Engineer: The target is a dihydrodipicolinate synthase family protein from the Terrabacteria group.

Target sequence: MENPQFICPTVTAFDNNLNIDAATNRQLWDRLITGGVDGILVAGSIGEFFALAYEQKLELIKLAAQHINGRVELLAGTGMNSLPETIKLSNAALEAGADAVALITPYYFTLGEEALFDYYAACAQAINGKILLYNFPARTGNDIGPELLRRLVDEFPNIVGIKDTVTELSHTRALIQAVRPRHPDFRFLAGFDENFYYTLLSGGNGAISGLANVYPEVTAAWVRAAREGNAATLERMQELMNHLANIYTIAPVFVPVIKEAIRQRGVALSTVCRATPTGLTAAEKDAVTALLARADELIAATDLPSTGIPALPSTDL

Starting minibinder sequence: MRRRIERLLRDVDNFGDRDGNRWIRQALRILRRRARNPSRSGRRAIRFVLRLLEDEMRAHGIIA

Predicted starting complex, target first:
């Protein structure tokens, strides 16, 4: 598959009581869609899935499915510590209108390959819809390697893609090599923004990553440059994304940093999180300001001629 | 395997109309469909999920 994509793992907006803020979330999703993202993942890591109860996740997923209403692909993060609750939430999410569920590996104990296989086999058999696997070894202590992925994809046709959140490009490349020959439509999506272009060059499909929250129009332009084969624009976009990737190191928990960056871009968004009670320091907010100011300079410098291929209409612009 | 699933579906239906058991019925129906011609590993996975669902049903008093 040669259709590149950039999916946004959106933040979750909360009100002052830490309840889901329906109006603000709808505004954020509209901003992403208008900005040209190829899809939205709700209740991912940036969406604070690990800090939401079952009913809050289902509330968020239903709200998203109703509001997005098929304008872009909707993925729902439905992995929970309890396998019965993972099954329950996944089927509820698909019934509510999510196009697929994203299932992070178990994230408490480090498991062996056979235990991970058995876990995902149970999910695949009990869930009536499309599953994207979600690999994030730095957070979970578990890794989906190429042999495990090949076995799962060969066996379970409703496992249709993977978000691979690793720093090593060779990891994602090995997954692609193990699976692509037998499964040409399987989706390989980088979990880090800066790996988007290299993932495409390796035969992958793009990214599900957090900078689309801040600059959805830039990630959409990056997809267009990839589709058009505009090497000069791709290189300049890579420079920009390498700069913006520093957003993840400004504070110990990056979720409030992402929310602050969105706020500084002019969105009426509270930065409160369920993931941490700790707010950003003045120095951390200043670091966000400096990051965005430099990004805006780089964006202005990337005004390159298109190669003349208009954006593909999904159904019609 | 399908006989076991069908028995559990009858147990859920006989238990009555409660919000809490709709997801269990749905999961059992999915497993019934998947049990038509499973691979070896697929069959093992179905058996594992059935054990989980039976435990849920016991916890809710649907079965003994």
């Amino acid at each position: 598959m040669e259709n590149p994509q950039f999916i946004c793992p959106t933040v979750t907006a909360f009100d002052n009581n830490l309840n889901i803020d329906a109006a603000t979330n709808r505004q954020l999703w509209d901003r992403l869609i208008t900005g040209g993202v190829d899809g939205i993942l709700v209740a991912g890591s940036i969406g604070e899935f690990f800090a939401l109860a079952y009913e809050q996740k289902l509330e968020l997923i239903k709200l998203a499915a109703q509001h997005i209403n098929g304008r872009v692909e909707l993925l729902a993060g439905t992995g929970m510590n309890s396998l019965p609750e993972t099954i329950k939430l996944s089927n509820a999410a698909l019934e509510a209108g999510a196009d697929a569920v994203a299932l992070i590996t178990p994230y408490y104990f480090t498991l062996g390959e056979e235990a991970l296989f058995d876990y995902y086999a149970a999910c695949a058999q009990a869930i009536n819809g499309k599953i994207l696997l979600y690999n994030f070894p730095a957070r979970t202590g578990n890794d989906i390697g190429p042999e495990l992925l090949r076995r799962l994809v060969d066996e379970f046709p409703n496992i249709v893609g993977i978000k691979d959140t690793v720093t090593e490009l060779s990891h994602t490349r090995a997954l692609i090599q193990a699976v692509r020959p037998r499964h040409p439509d399987f989706r390989f999506l980088a979990g880090f923004d800066e790996n988007f272009y290299y993932t495409l060059l390796s035969g992958g499909n793009g990214a599900i990553s957090g900078l689309a929250n801040v600059y959805p129009e830039v990630t959409a332009a990056w997809v267009r440059a990839a589709r058009e084969g505009n090497a000069a624009t791709l290189e300049r976009m890579q420079e920009l994304m390498n700069h913006l990737a520093n957003i993840y190191t400004i504070a110990p928990v990056f979720v409030p940093v992402i929310k602050e960056a969105i706020r500084q871009r002019g969105v009426a968004l509270s930065t409160v999180c369920r993931a941490t009670p700790t707010g950003l320091t003045a120095a951390e907010k200043d670091a966000v300001t400096a990051l965005l100011a430099r990004a805006d300079e780089l964006i202005a410098a990337t005004d390159l001629p298109s190669t003349g291929i208009p954006a593909l209409p999904s159904t019609d612009l | 395997m399908r006989r076991r699933i069908e028995r559990l579906l009858r147990d859920v239906d006989n238990f009555g109309d409660r919000d809490g058991n709709r997801w269990i019925r749905q999961a059992l129906r999915i497993l019934r469909r998947r049990a038509r011609n499973p691979s070896r590993s697929g069959r093992r996975a179905i058996r594992f999920v059935l054990r989980l669902l039976e435990d849920e049903m016991r916890a809710h008093g649907i079965i003994a």

Analyst: Every structure discussed here, and every gain, loss or neutral effect, is a computational estimate rather than a measurement.

Engineer: The first candidate makes the change Ala27Val in the binder's second helix. What happens?

Analyst: It scores above the starting design. Ala27 only grazes the target's Ile87, whereas valine rests against both Ile87 and Ala126. Some contacts disappear: binder Trp23 with target Pro84, binder Gln26 with target Asn91, and binder Leu31 with target Ala126. Filling this hydrophobic spot more fully probably outweighs those losses. This candidate becomes the template, the design on which further changes are made.

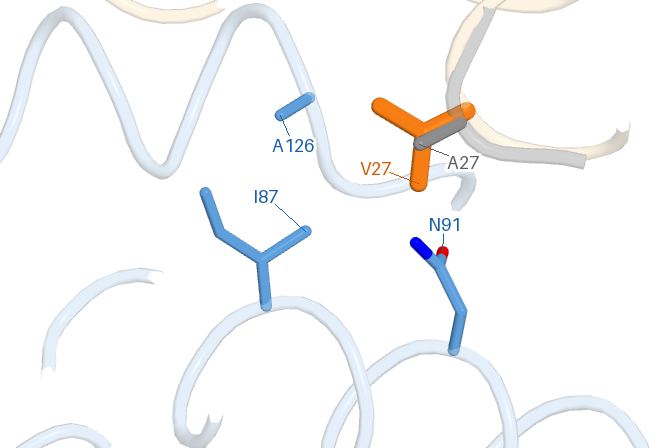
Ala27Val is shown with the old side chain in gray, the new one in orange, and target Ile87, Asn91 and Ala126 in blue. The close-ups each come from a single predicted structure, whose polar contacts are dashed; a bond that most other predictions lack is treated as absent in the text.

Engineer: What about Val27Ile at the same position?

Analyst: It is predicted to bind worse. Isoleucine keeps the contact with target Ile87 but loses Ala126. Meanwhile, binder Leu31 shifts from target Gln125 to Ala126, and binder Arg34 settles against target Gln125. The extra carbon may be more than the site comfortably holds, making valine the best fit of the three. Val27 stays.

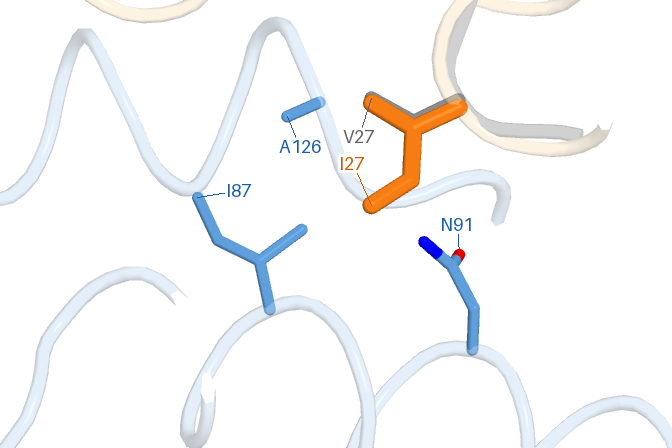
Val27Ile is shown beside target Ile87, Asn91 and Ala126.

Engineer: How does Arg44Lys/Ala45Asp, in the third helix, fare?

Analyst: It scores far below the template, which stands. Arg44 forms a salt bridge with target Asp118, and Ala45 sits against target Ala121 and Gln125. The candidate has no reliably predicted binding position, so its contacts are unknown. Aspartate may bury a charge in a tight space, and lysine may make a poorer bridge, but the two effects cannot be separated.

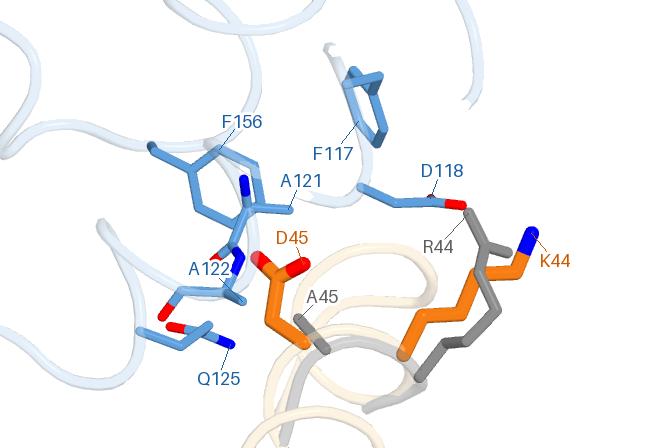
Arg44Lys/Ala45Asp is overlaid on the template's pose near target Phe117, Asp118, Ala121, Ala122, Gln125 and Phe156.

Engineer: And Arg4Tyr, in the first helix?

Analyst: The predicted effect is neutral, so the change is not kept. Neither side chain makes lasting contact with the target. Elsewhere, binder Val49 picks up target Ile87, while binder Arg34 loses its hydrogen bond to the backbone of target Gln125.

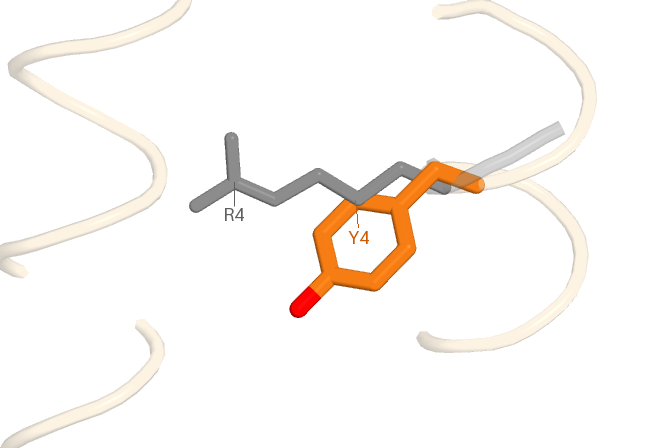
Arg4Tyr is shown with no target residue close enough to draw.

Engineer: What does Arg43Ala/Phe48Ile do in the third helix?

Analyst: It is predicted to bind far better and becomes the template. Arg43 only brushes target Gln125, and alanine there has no steady partner. Phe48 lies against target Leu83, whereas isoleucine lies against target Asp118. Binder Arg34 also loses its bond to the target's Gln125 backbone. Trimming two bulky side chains may let the helix seat more comfortably, but the contacts alone don't explain so large a gain, and neither change can take the credit separately.

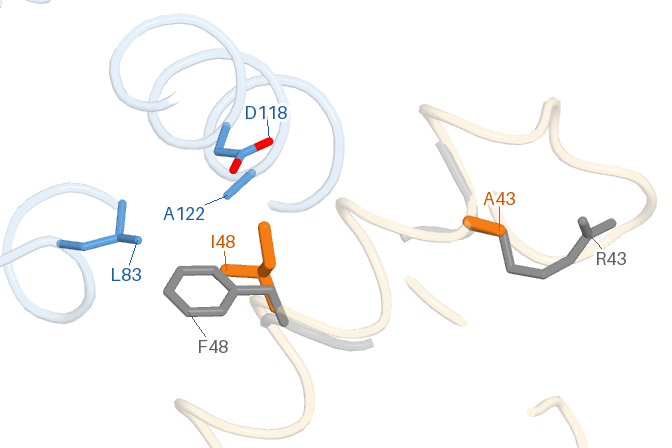
Arg43Ala/Phe48Ile is shown with target Leu83, Asp118 and Ala122.

Engineer: What about Ser39Thr, in the loop between the second and third helices?

Analyst: It scores about level with the template, so serine stays. Both residues have a hydroxyl group and hydrogen-bond to target Glu155. Threonine adds some packing against that glutamate, and binder Arg34 regains its bond to the target's Gln125 backbone, without evident benefit.

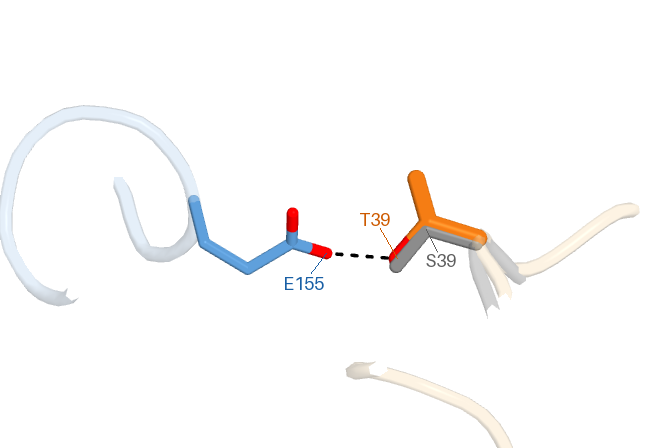
Ser39Thr is shown next to target Glu155.

Engineer: How does Arg34Phe/Ala45Met, spanning the second and third helices, compare?

Analyst: It is expected to hurt greatly and is dropped. In the template, Arg34 hydrogen-bonds to the backbone of target Ala124 and Ile127, which a phenylalanine side chain cannot do. Methionine may also crowd target Ala121 and Gln125, where Ala45 fits. Either could be responsible, and the candidate cannot be placed on the target with confidence.

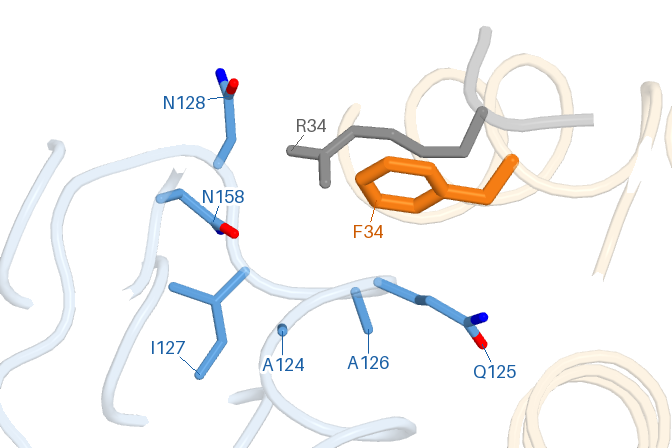
Arg34Phe is shown with target Ala124, Gln125, Ala126, Ile127, Asn128 and Asn158.

Engineer: And Arg33Glu/Ser39Thr?

Analyst: The predicted effect is negligible, and the template stands. Arg33, in the second helix, hydrogen-bonds to target Asn128, while glutamate finds no stable contact. Thr39 again bonds to and leans against target Glu155. Since Ser39Thr alone is neutral, the Arg33 bond appears dispensable, even when the charge is reversed.

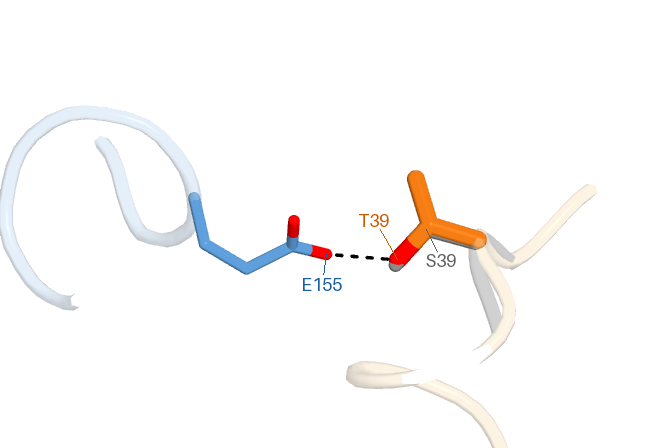
Ser39Thr from this pair is shown with target Glu155.

Engineer: What comes of Arg40Pro/Ile62Val?

Analyst: It scores about the same, and neither change is kept. Positions 40 and 62 have no persistent target contact before or after, though binder Arg34 recovers its bond to the target's Gln125 backbone. Proline is probably tolerated because position 40 begins the third helix, where its ring disrupts little. Position 62 lies in a loop at the binder's tail.

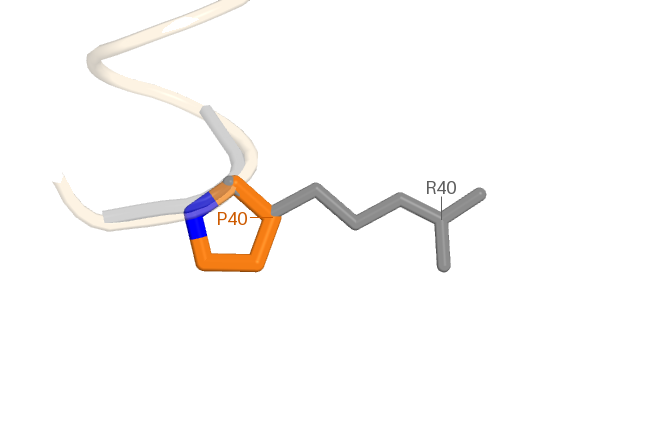
Arg40Pro is shown with no target residue within drawing range.

Engineer: How about Leu31Ile/Ser39Thr?

Analyst: It is predicted to bind about as well as the template, which remains. Leu31, in the second helix, rests on target Gln125, while isoleucine only skims Gln125 and Ala126. Thr39 keeps serine's bond to target Glu155 and adds packing. Binder Ile48 also reaches target Ala122, and binder Arg34 bonds to the target's Gln125 backbone.

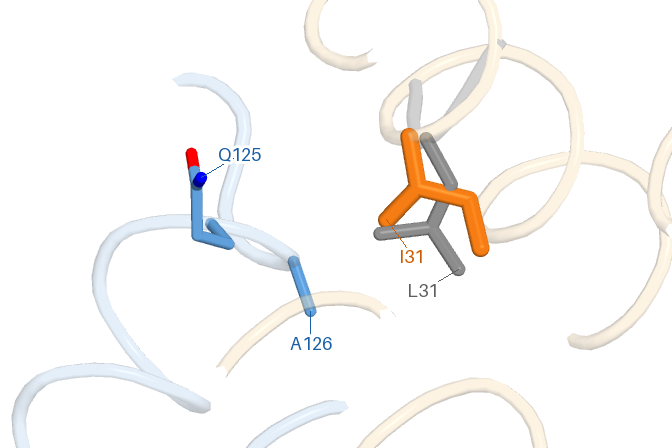
Leu31Ile from this pair is shown beside target Gln125 and Ala126.

Engineer: And Leu31Ile by itself?

Analyst: The predicted effect is again neutral, so leucine stays. Firm contact with target Gln125 gives way to light contact with Gln125 and Ala126, and the same backbone bond from binder Arg34 returns. This suggests that Ser39Thr hides no penalty in the previous candidate.

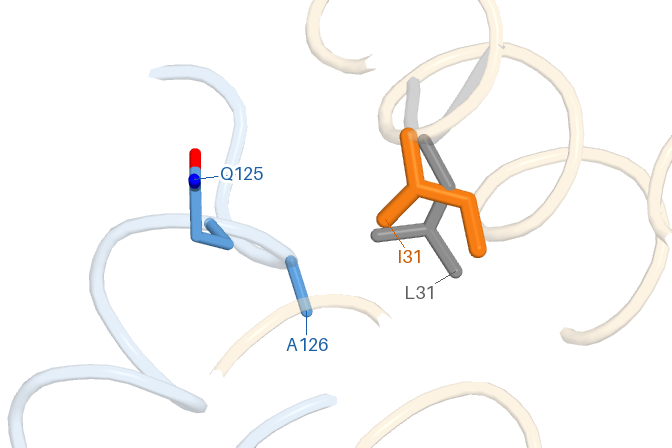
Leu31Ile alone is shown beside target Gln125 and Ala126.

Engineer: What does Ile48Pro/Leu52Arg do in the third helix?

Analyst: It is far inferior by the score and is discarded. In the template, Ile48 meets target Asp118, and Leu52 covers target Leu83 and Pro84. No dependable bound arrangement emerges for the candidate. Proline in mid-helix probably disrupts backbone hydrogen bonding, and arginine would bring charge to a nonpolar patch, but their shares of the damage are unknown.

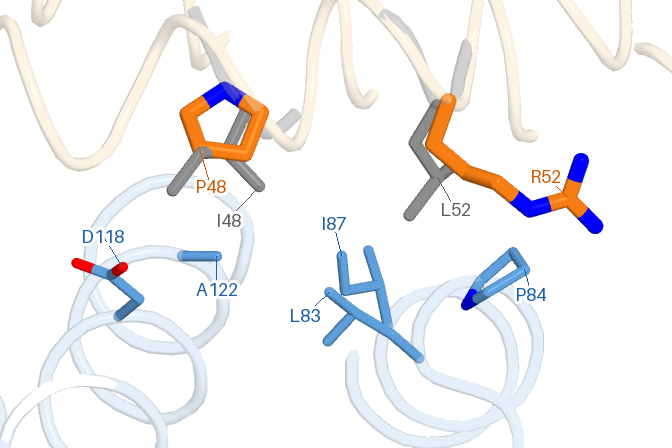
Ile48Pro/Leu52Arg is overlaid on the template's pose near target Leu83, Pro84, Ile87, Asp118 and Ala122.

Engineer: How does Arg34Leu/Ser41His fare?

Analyst: The predicted effect is strongly negative, so the template holds. Leucine cannot replace the hydrogen bonds from Arg34 to the backbone of target Ala124 and Ile127. Ser41, in the third helix, tucks against target Phe117, where histidine may be too large. The candidate's placement is too uncertain to read new contacts. Both candidates lacking Arg34 fall sharply, which hints that it matters, although each carries a second change.

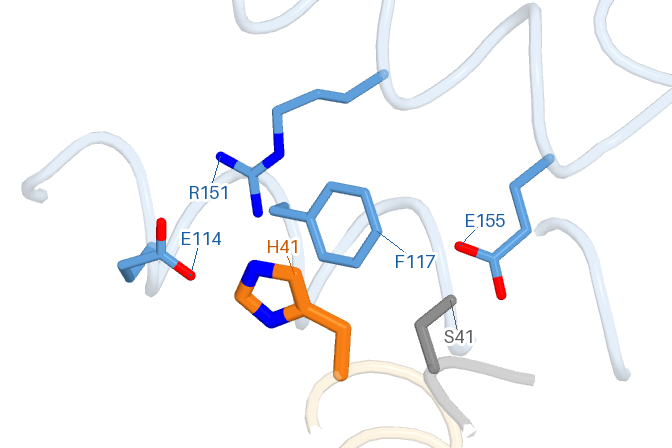
Ser41His is shown with target Glu114, Phe117, Arg151 and Glu155.

Engineer: What about Arg2Met, in the first helix?

Analyst: It scores on a par with the template and is not adopted. Neither residue engages the target steadily. Binder Gln26 gains contact with target Asn91, and binder Arg34 bonds to the target's Gln125 backbone, with no clear consequence.

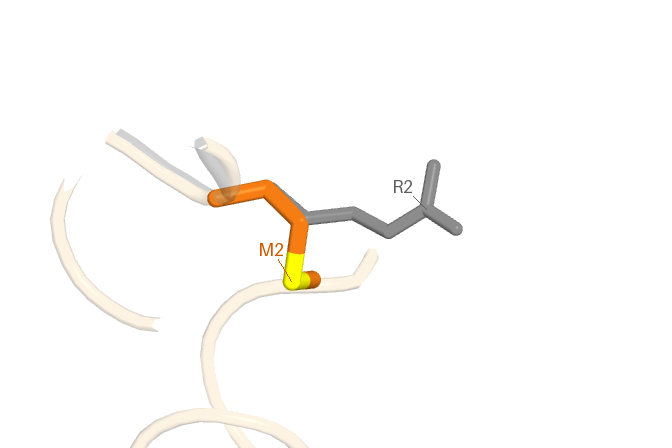
Arg2Met is shown with no target residue near enough to include.

Engineer: Which design is best overall?

Analyst: The template carrying Ala27Val/Arg43Ala/Phe48Ile. It scores far above the start, and its interface is predicted with confidence.

Final sequence: MRRRIERLLRDVDNFGDRDGNRWIRQVLRILRRRARNPSRSGARAIRIVLRLLEDEMRAHGIIA

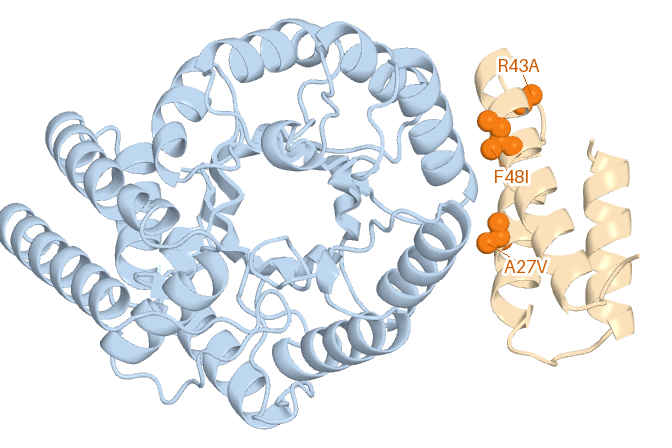
The final complex shows the target in pale blue and the binder in pale orange, with side chains that differ from the start as orange spheres.

Engineer: So what does this target want from a binder?

Analyst: The predictions favor an interface carried by the binder's second and third helices, with moderately sized hydrophobic side chains at its center. Binder Val27 and Val49 meet target Ile87 and Ala126, and binder Leu52 covers target Leu83 and Pro84. At position 27, valine is preferred over alanine and isoleucine, while Ala43 and Ile48 are favored as a pair.

Around that center, the favored design uses Arg34 to bond to the target's backbone, Arg44 to pair with target Asp118, and a hydroxyl at position 39 to reach target Glu155. Small binder residues, Ser41, Gly42 and Ala45, lie close against the target helix bearing Phe117 and Gln125. The changes tried at binder positions 2, 4, 31, 33, 39, 40 and 62 make little predicted difference, so an added contact is not automatically a gain.

The predictions disfavor a hydrophobic replacement for Arg34, bulk at position 41, bulk or charge at 45, proline at 48 and charge at 52, and they leave lysine at 44 in doubt. All of these warnings come from paired changes, so they apply most firmly to the combinations tried.